A nanobody against a MafI family immunity protein

The surface this binder covers is a largely helical face of a MafI family immunity protein from Actinomycetes. A tryptophan lies there among small glycine and alanine residues, with charged side chains and a histidine around them. Every structure and outcome here is a computer prediction, and none has been measured.

Target sequence: MSPEEYLGAVKAVAWEAADYLPAERLAEVHSLIDHGEPAEGLCSLAWAIVNEQVQVPAALINAIYEFTAEVIEDEFMPTDLRKFQLSDGGR

Starting nanobody: QVQLQESGGGLVQAGGSLRLSCAASGYTDSIDIMGWYRQAPGKEREFVAAISWDGSTYYADSVKGRFTISRDNAKNTVYLQMNSLKPEDTAVYYCAASLKDRVSLKYWGQGTQVTVSS

Here is the predicted structure of the unmutated complex.
């Protein structure tokens, strides 16, 4: 995946997340993405999901893991992110 | 500030193809990202595809390899080419866009119905 493709994917994940999280919680996510830290932005998004206790589609969580796996050490990621996967109709 | 108008929906047989268009008007110079969502009866609206101003694309897993999003920057129009359509693709398809200065705020079109018969 090229750096440009990676950045676009990260932006789209954050864009979808706006349907589930308040704008003030996404401000840090977008700031990190806009300032050259896209993986760190998705890490912040993972924590926002856990801290806000919002249910999100499984695909959103999968994308967060996919795009942070090679950059963010596991110890910086929330351990309980999967608990917030939508249980009804969410895929 | 931004108005979105979808077109191209309709009835198609499974295995067929359809092309959706979304024309943006109004305050279009600041658009950062455009995309498509869909909502089937009794289901939550779900992400389908997005394209950033730089041409980068992202797809939901359920449509990868079958759907292609593209953009005509001169016309402020995005397209969704839908191939190998399945009955589970039946939904109202909505165009969405966000501006660079407020990426969390989405403008929405009115939706266009896509019906895939088996």
């Amino acid at each position: 995946m090229s750096p440009e493709e990676y950045l676009g994917a990260v932006k789209a994940v954050a864009w979808e997340a706006a349907d589930y999280l308040p704008a003030e919680r996404l401000a840090e996510v977008h700031s990190l993405i806009d300032h050259g830290e896209p993986a760190e932005g998705l890490c912040s998004l993972a924590w926002a999901i856990v801290n806000e206790q919002v249910q999100v589609p499984a695909a959103l969580i999968n994308a967060i893991y996919e795009f942070t796996a090679e950059v963010i050490e596991d110890e910086f990621m929330p351990t309980d992110l999967r608990k917030f996967q939508l249980s009804d109709g969410g895929r | 500030q931004v108005q979105l108008q979808e077109s191209g929906g309709g009835l198609v047989q499974a295995g067929g193809s359809l092309r959706l268009s979304c024309a943006a008007s109004g305050y279009t110079d600041s658009i950062d990202i455009m995309g498509w969502y869909r909502q089937a009866p009794g289901k939550e609206r779900e992400f389908v595809a997005a394209i950033s101003w730089d041409g980068s694309t992202y797809y939901a897993d359920s449509v990868k390899g079958r759907f292609t999003i593209s953009r005509d920057n001169a016309k402020n129009t995005v397209y969704l080419q839908m191939n190998s359509l399945k009955p589970e693709d039946t939904a109202v398809y909505y165009c969405a866009a966000s501006l660079k200065d407020r990426v969390s705020l989405k403008y929405w079109g009115q939706g266009t119905q896509v019906t895939v018969s088996s």

Residues are numbered sequentially along each chain, without an antibody numbering scheme. At the start, the binder's Ile33, Tyr37, Phe47, Ala50, Ala96, Ser98 and Lys106 gather around the target's Trp15. The binder's CDR2 loop reaches the target's Glu4, Gly8, Ala12, Val13 and Phe67, while CDR3 meets its His30 and Asp19. Each step makes substitutions in the incumbent, the best binder so far, and is judged against it.

1. Do Trp53 to Ser, Asp54 to Gly and Tyr58 to His in CDR2, with Val103 to Ile in CDR3, tighten or loosen predicted binding? They tighten it greatly, and this design becomes the incumbent. His58 gives up the tyrosine's contact with the target's Phe67, keeps its Ala12 and Val13, reaches its Ala59 and hydrogen bonds to its Glu16, a natural partner for an imidazole. Where valine met only the target's His30, Ile103 also covers its Lys11, Trp15 and Asp34, with a backbone hydrogen bond to the last. Positions 53 and 54 have little or no contact before or after. These richer contacts plausibly help, but the pose shifts and other hydrogen bonds come and go, so no single substitution earns the credit.

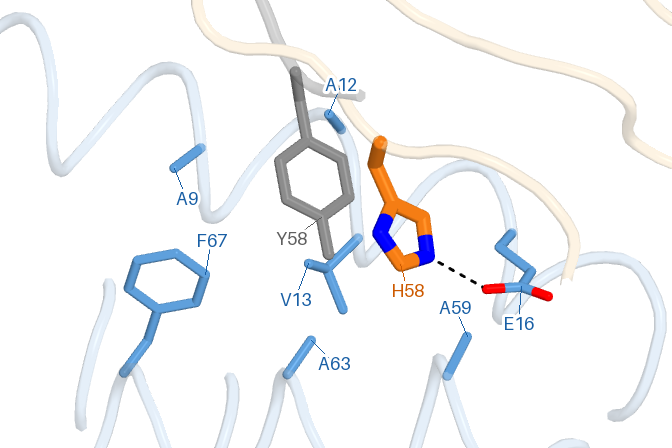
Tyr58 to His near the target's Ala12, Val13, Glu16 and Ala59, with the old side chain gray, the new one orange and target residues blue. Here and below, any dashes link polar atoms that lie close in one sampled model; the text counts only contacts that most of the models share.

2. Are Ile33 to Val in CDR1 and Ala50 to Pro in CDR2 a good idea or a bad one? A bad one: predicted binding drops sharply. Val33 still rests against the target's Lys11 and Trp15 and adds its Ala12, while Pro50 keeps the alanine's contacts with Ala12 and Trp15. The binder's His58 stops packing against the target's Glu16, and nearby hydrogen bonds rearrange. These modest changes hardly explain the drop; proline, which lacks a backbone NH, may strain the strand it sits in.

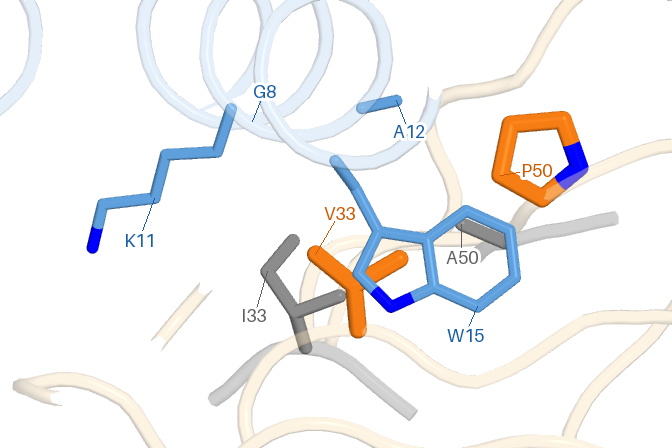
Ile33 to Val and Ala50 to Pro beside the target's Gly8, Lys11, Ala12 and Trp15.

3. Do Ile33 to Val, His58 to Tyr, Ser98 to Gly and Lys106 to Gln leave binding intact? No, it is predicted to be badly impaired, and the binder finds no reliable placement. In the incumbent, His58 hydrogen bonds to the target's Glu16, Ser98 hydrogen bonds to its Trp15, and Ile33 and Lys106 lie against that tryptophan. Disturbing several of these together may be too much, though the blame cannot be divided.

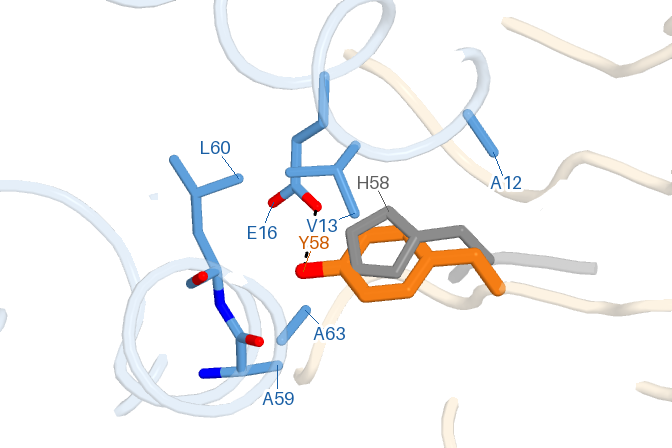
His58 to Tyr among the target's Ala12, Val13, Glu16 and Ala59.

4. Asp32 to Gly, Ser56 to Ala, Asp101 to Ile and Ser104 to Asp: keep or toss? Toss, since computed binding is far worse and the pose becomes uncertain. The binder's Asp32, in CDR1, forms a salt bridge with the target's Lys11 that glycine cannot make. Ala56 lacks the serine's hydroxyl near the backbone of the target's Glu5, Asp104 puts a charge where serine met its His30, and Asp101 had little contact to lose. Any of these could contribute.

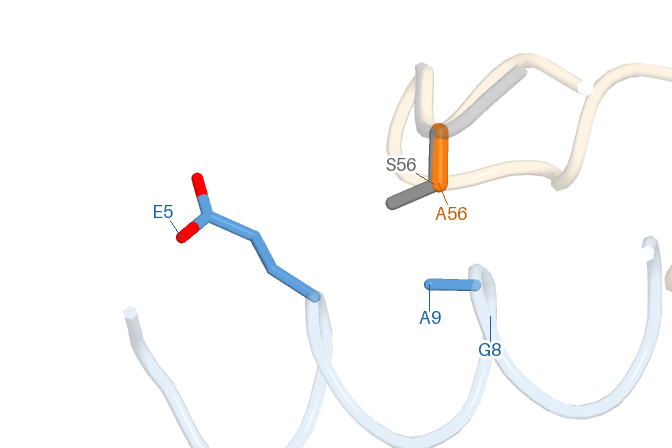
Ser56 to Ala, laid onto the earlier design's pose, by the target's Glu5, Gly8 and Ala9.

5. Does Asp32 to Tyr sacrifice binding strength? Yes, a great deal of it in the prediction, with no dependable pose remaining. This lone substitution replaces the carboxylate paired with the target's Lys11 by a large neutral ring. The salt bridge probably matters, although the added bulk could also hurt.

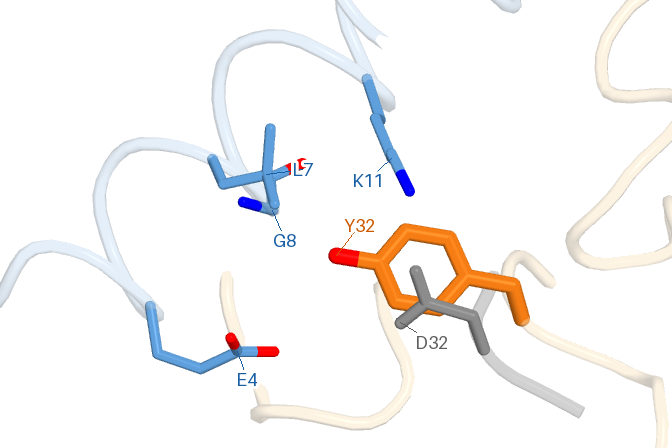
Asp32 to Tyr near the target's Glu4, Leu7, Gly8 and Lys11.

6. With Ser98 to Trp and Ile103 to His, both in CDR3, is the binder expected to hold more tightly or more loosely? Much more loosely, and its position on the target is unresolved. Tryptophan asks for far more room than the serine that hydrogen bonds to the target's Trp15. Histidine is more polar than the isoleucine spread across the target's Lys11, Trp15, His30 and Asp34. Either ring may fit poorly.

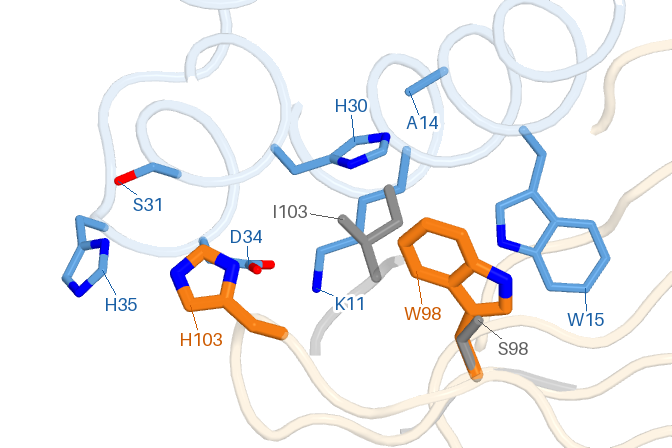
Ser98 to Trp and Ile103 to His, laid onto the earlier design's pose, with the target's Lys11, Trp15, His30 and Asp34.

7. Is Ile33 to Gly a good idea or a bad one? Bad, as modelled affinity falls steeply and no convincing complex forms. The isoleucine lies against the target's Lys11 and Trp15, and glycine offers no side chain in its place. The likely costs are lost hydrophobic packing and a more flexible backbone at the end of CDR1.

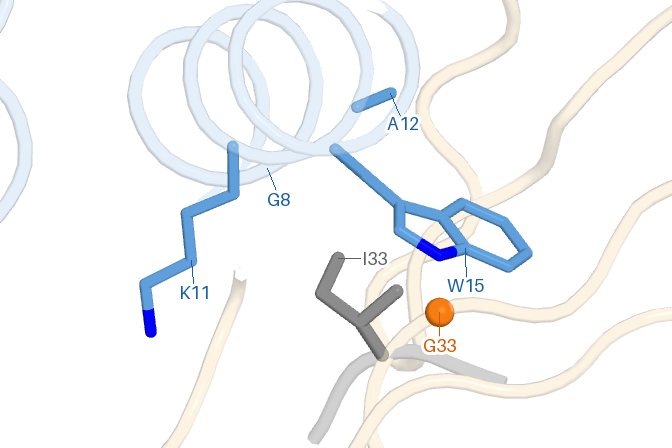
Ile33 to Gly facing the target's Gly8, Lys11, Ala12 and Trp15.

8. Does binding survive Asp32 to Glu, Ala50 to Trp, Ser98 to Glu and Ser104 to Ile? No, the prediction is far weaker and yields no trustworthy pose. Glu32 keeps the charge that pairs with the target's Lys11, but on a longer arm. The other substitutions enlarge small residues touching the target: Ala50 at its Ala12 and Trp15, Ser98 at its Trp15, and Ser104 at its His30. Crowding is a reasonable guess, and glutamate at 32 cannot be judged separately.

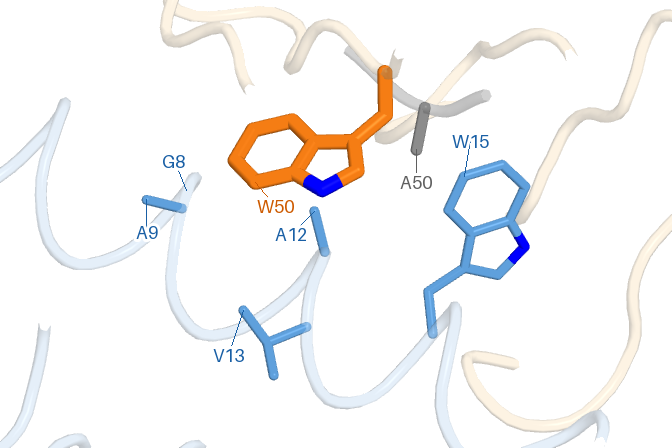
Ala50 to Trp beside the target's Gly8, Ala12, Val13 and Trp15.

9. Should Ser56 to Phe, His58 to Trp, Ala97 to Leu and Ser98 to Phe be kept or tossed? Tossed, because predicted binding worsens greatly and the binder does not settle into a clear pose. All are larger, and they replace the side chains hydrogen bonded to the target's Glu5 backbone, Glu16 and Trp15, along with an alanine that only brushes Trp15. Extra hydrophobic surface presumably cannot help where there is no room for it.

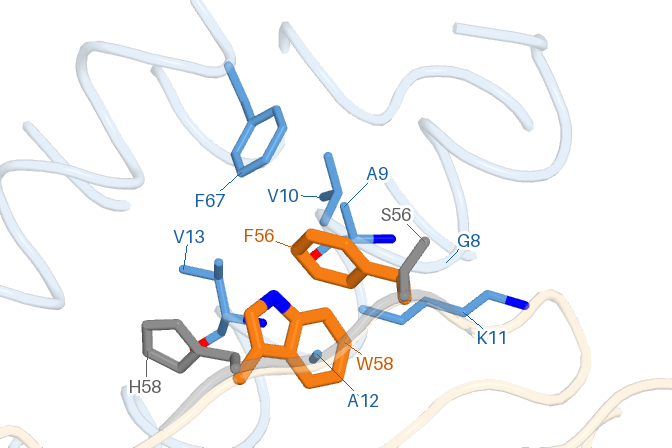
His58 to Trp and Ser56 to Phe, laid onto the earlier design's pose, near the target's Gly8, Ala9, Ala12, Val13 and Phe67.

10. Do Ala50 to Met, Ser52 to Asn, Ala97 to Phe and Ile103 to Tyr cost binding strength? Yes, the predicted loss is large, and the docking is left in doubt. The binder's Ala50 sits against the target's Ala12 and Trp15, and Ser52 against its Gly8, where the lack of a side chain allows a close approach. Growth there, or new rings at 97 and 103 near the target's Trp15, could hold the proteins apart.

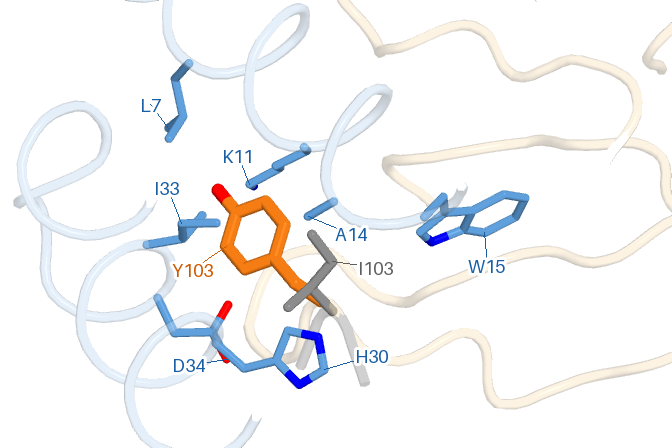
Ile103 to Tyr, laid onto the earlier design's pose, with the target's Lys11, Trp15, His30 and Asp34.

11. Does Ser98 to Val make for a tighter or a looser binder? A far looser one by prediction, with no well-defined pose. Valine is only a little larger than serine, but it is branched and has no hydroxyl to hydrogen bond with the target's Trp15. Since nothing else changes, the position appears to need serine's polarity, its small size or both.

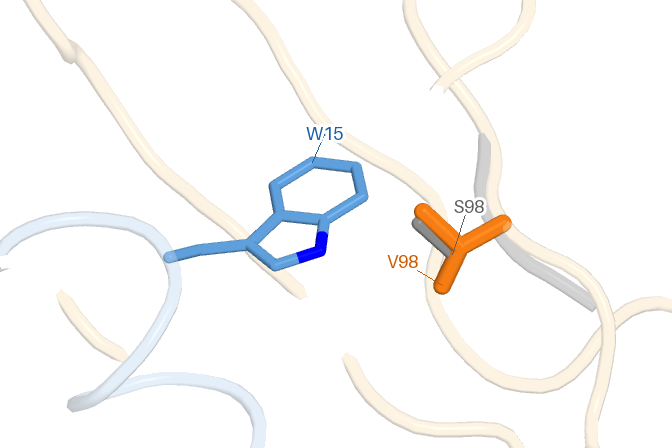
Ser98 to Val, laid onto the earlier design's pose, next to the target's Trp15.

12. Ile33 to Val with Leu105 to Asn: good idea or bad? Good, for predicted affinity rises, and this pair carries into the new incumbent. Val33 keeps the contacts with the target's Lys11 and Trp15, while position 105, in CDR3, has no lasting contact as either residue. The binder's Tyr37 trades a hydrogen bond to the target's Trp15 backbone for one to its Asp19, and Lys106 takes up that backbone. Phe47 loses its backbone bond to the target's Asp19, and Ser98 packs less against Trp15. Much the same rearrangement appears in step 2, so it does not explain the gain by itself. Valine is evidently acceptable here, which casts suspicion on Pro50 in that earlier loss.

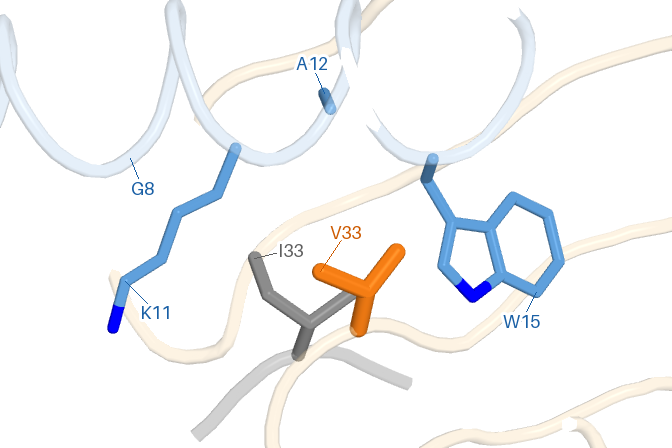
Ile33 to Val against the target's Gly8, Lys11, Ala12 and Trp15.

13. Does Ser52 to Asp leave binding intact? No, computed binding is severely impaired, and no credible pose emerges. This CDR2 serine lies against the target's Gly8. Aspartate is larger and is costly to strip of water, and the target's acidic Glu4 and Glu5 are only a helical turn away, so both size and charge may count against it.

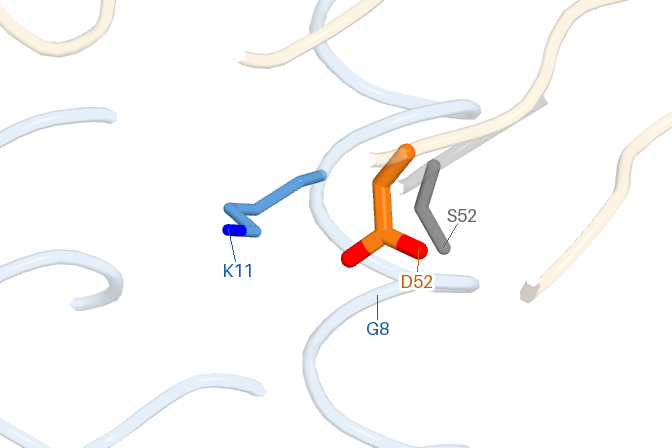
Ser52 to Asp by the target's Gly8 and Lys11.

14. Ser56 to Gly: keep or toss? Keep, as predicted binding improves, making this the incumbent. The serine hydrogen bonds to the backbone of the target's Glu5 and Ala9 and packs against its Gly8 and Ala9, whereas glycine only grazes these residues and Ala12. The contacts do not explain the gain, but they show that those hydrogen bonds are dispensable. Glycine may let the CDR2 turn take a more comfortable shape.

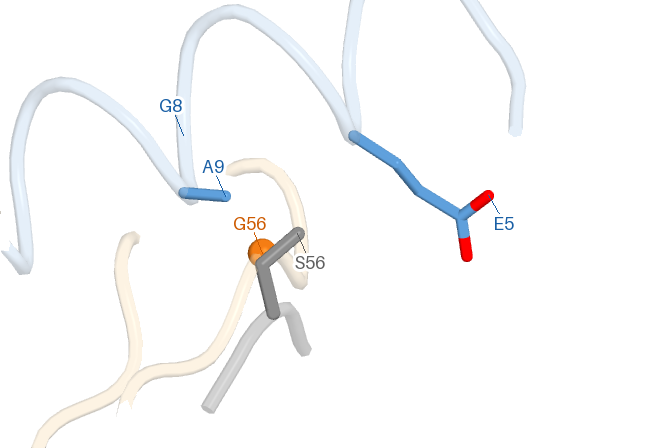
Ser56 to Gly alongside the target's Glu5, Gly8 and Ala9.

15. Does Ser98 to Leu give up binding strength? Yes, much of it, according to the prediction. Leucine still touches the target's Trp15 but cannot hydrogen bond to it. Further along CDR3, Ile103 loses its contact with that tryptophan and Ser104 its hydrogen bond to the target's His30. Together with step 11, this suggests that hydrophobic contact cannot replace a small hydroxyl-bearing residue here.

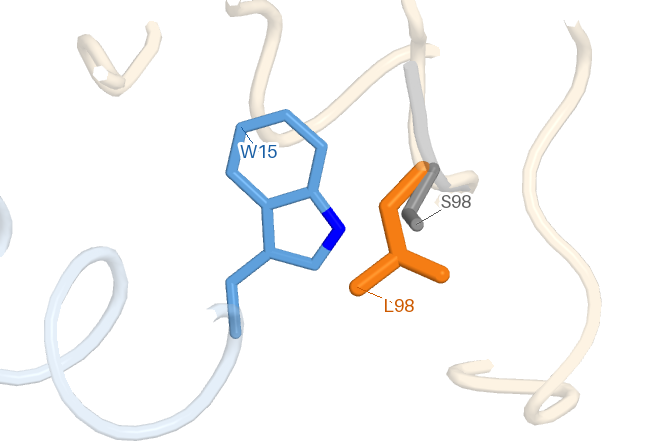
Ser98 to Leu next to the target's Trp15.

16. Do Val33 to Ala, Ala50 to Gln, Gly56 to Pro and Tyr59 to Arg tighten or loosen the modelled binding? They loosen it greatly, leaving the binding mode undetermined. Ala33 offers less to the target's Lys11 and Trp15, Gln50 brings a long polar chain to its Ala12 and Trp15, and Pro56 stiffens a flexible turn. The binder's Tyr59 had only slight contact with the target's Ala59. The separate effects are unknown.

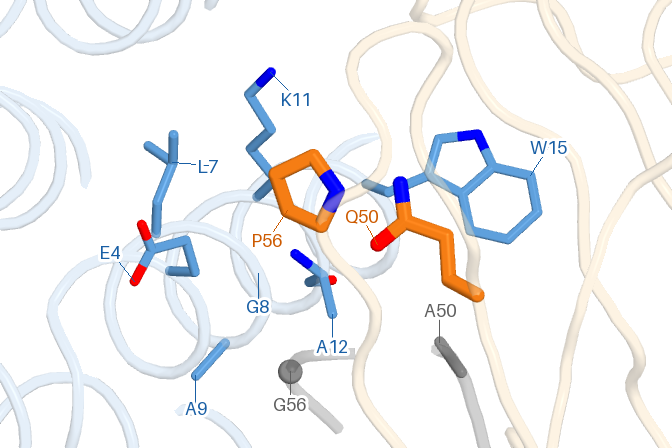
Ala50 to Gln and Gly56 to Pro near the target's Gly8, Ala9, Ala12 and Trp15.

17. Are Asp32 to Thr and Gly56 to Phe a good or a bad idea? A bad idea, with a large fall in expected affinity. Thr32 hardly reaches the target's Lys11, and the salt bridge is gone. Phe56 gains packing on the target's Ala9, Ala12 and Phe67, but His58 loses the target's Val13 and Ser104 its hydrogen bond to His30. The new aromatic contact either fails to repay the lost charge pair or is itself disruptive.

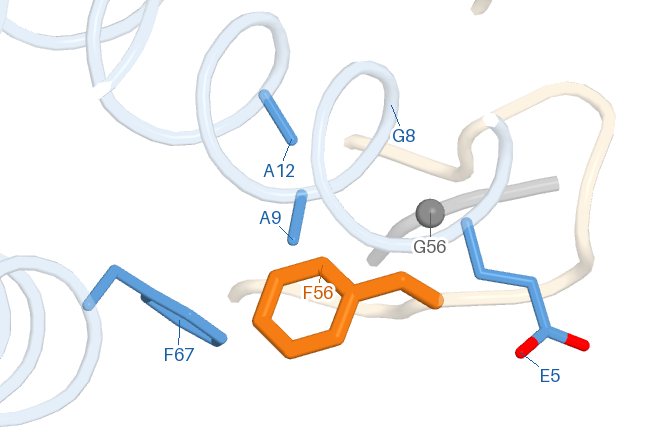
Gly56 to Phe with the target's Glu5, Gly8, Ala9, Ala12 and Phe67.

18. Is binding preserved with Asp32 to Phe, Gly54 to Val, Thr57 to Pro and Tyr59 to Leu? No, it is predicted to weaken greatly. Phe32 leans on the target's Lys11 without pairing with its charge. The CDR2 positions remain marginal contacts, while Ala50 loses the target's Ala12 and Ser104 its hydrogen bond to His30. The missing salt bridge fits steps 5 and 17, though valine and proline may also distort CDR2.

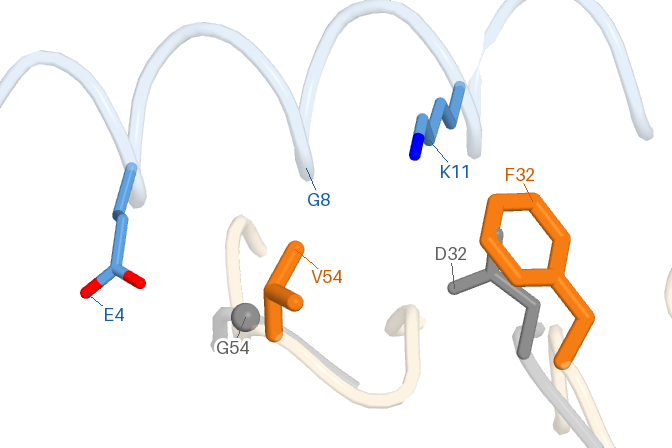
Asp32 to Phe and Gly54 to Val near the target's Glu4, Gly8 and Lys11.

19. Gly54 to Leu, Gly56 to Glu, Ala96 to Leu and Ser98 to Arg: keep or toss? Toss, since predicted binding is far poorer and the binder cannot be placed with confidence. Leu96 and Arg98 replace small residues lying directly against the target's Trp15 and probably crowd it. CDR2 also loses glycines beside the target's Glu5 and gains a like charge there. No one substitution can be singled out.

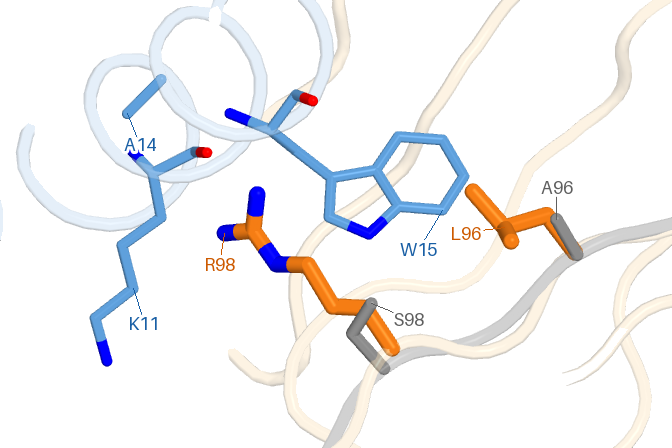
Ser98 to Arg and Ala96 to Leu, laid onto the earlier design's pose, by the target's Lys11, Ala14 and Trp15.

The best design is the incumbent from step 14, which has a confidently modelled interface and is predicted to bind far better than the start. It carries Ile33 to Val, Trp53 to Ser, Asp54 to Gly, Ser56 to Gly, Tyr58 to His, Val103 to Ile and Leu105 to Asn.

Final nanobody: QVQLQESGGGLVQAGGSLRLSCAASGYTDSIDVMGWYRQAPGKEREFVAAISSGGGTHYADSVKGRFTISRDNAKNTVYLQMNSLKPEDTAVYYCAASLKDRISNKYWGQGTQVTVSS

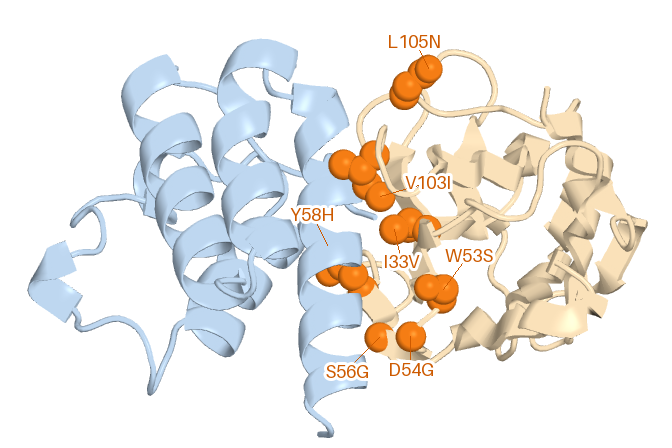
The whole final complex, with the target pale blue, the binder pale orange and the side chains that differ from the start as orange spheres.

The predictions favor a binder that closely surrounds the target's Trp15. That means an aliphatic residue, valine or isoleucine, at binder position 33, serine at 98 for its hydrogen bond, and small alanines at 50 and 96, although those alanines are only ever changed alongside other residues. The binder's framework Tyr37 and Phe47 complete the enclosure with Lys106 of CDR3.

Around this center, the favored design matches the target's polar groups. The binder's Asp32 pairs with the target's Lys11, His58 with its Glu16, Tyr37 and Lys106 with its Asp19, Ser104 with its His30, and Asp61 with its Ala59 backbone. The binder's Ile103 spans the target's Trp15 and His30. Of these residues, only Asp32 is tested on its own. Where CDR2 passes the target's Gly8 and Ala9, the predictions prefer very small residues, with serine at 52 and glycine at 56.

They disfavor losing the acid at binder position 32, removing the side chain at 33, placing aspartate at 52 and replacing the serine at 98 with a hydrophobic residue. Combinations that add bulk around the target's Trp15 or proline to CDR2 also fare poorly in the predictions.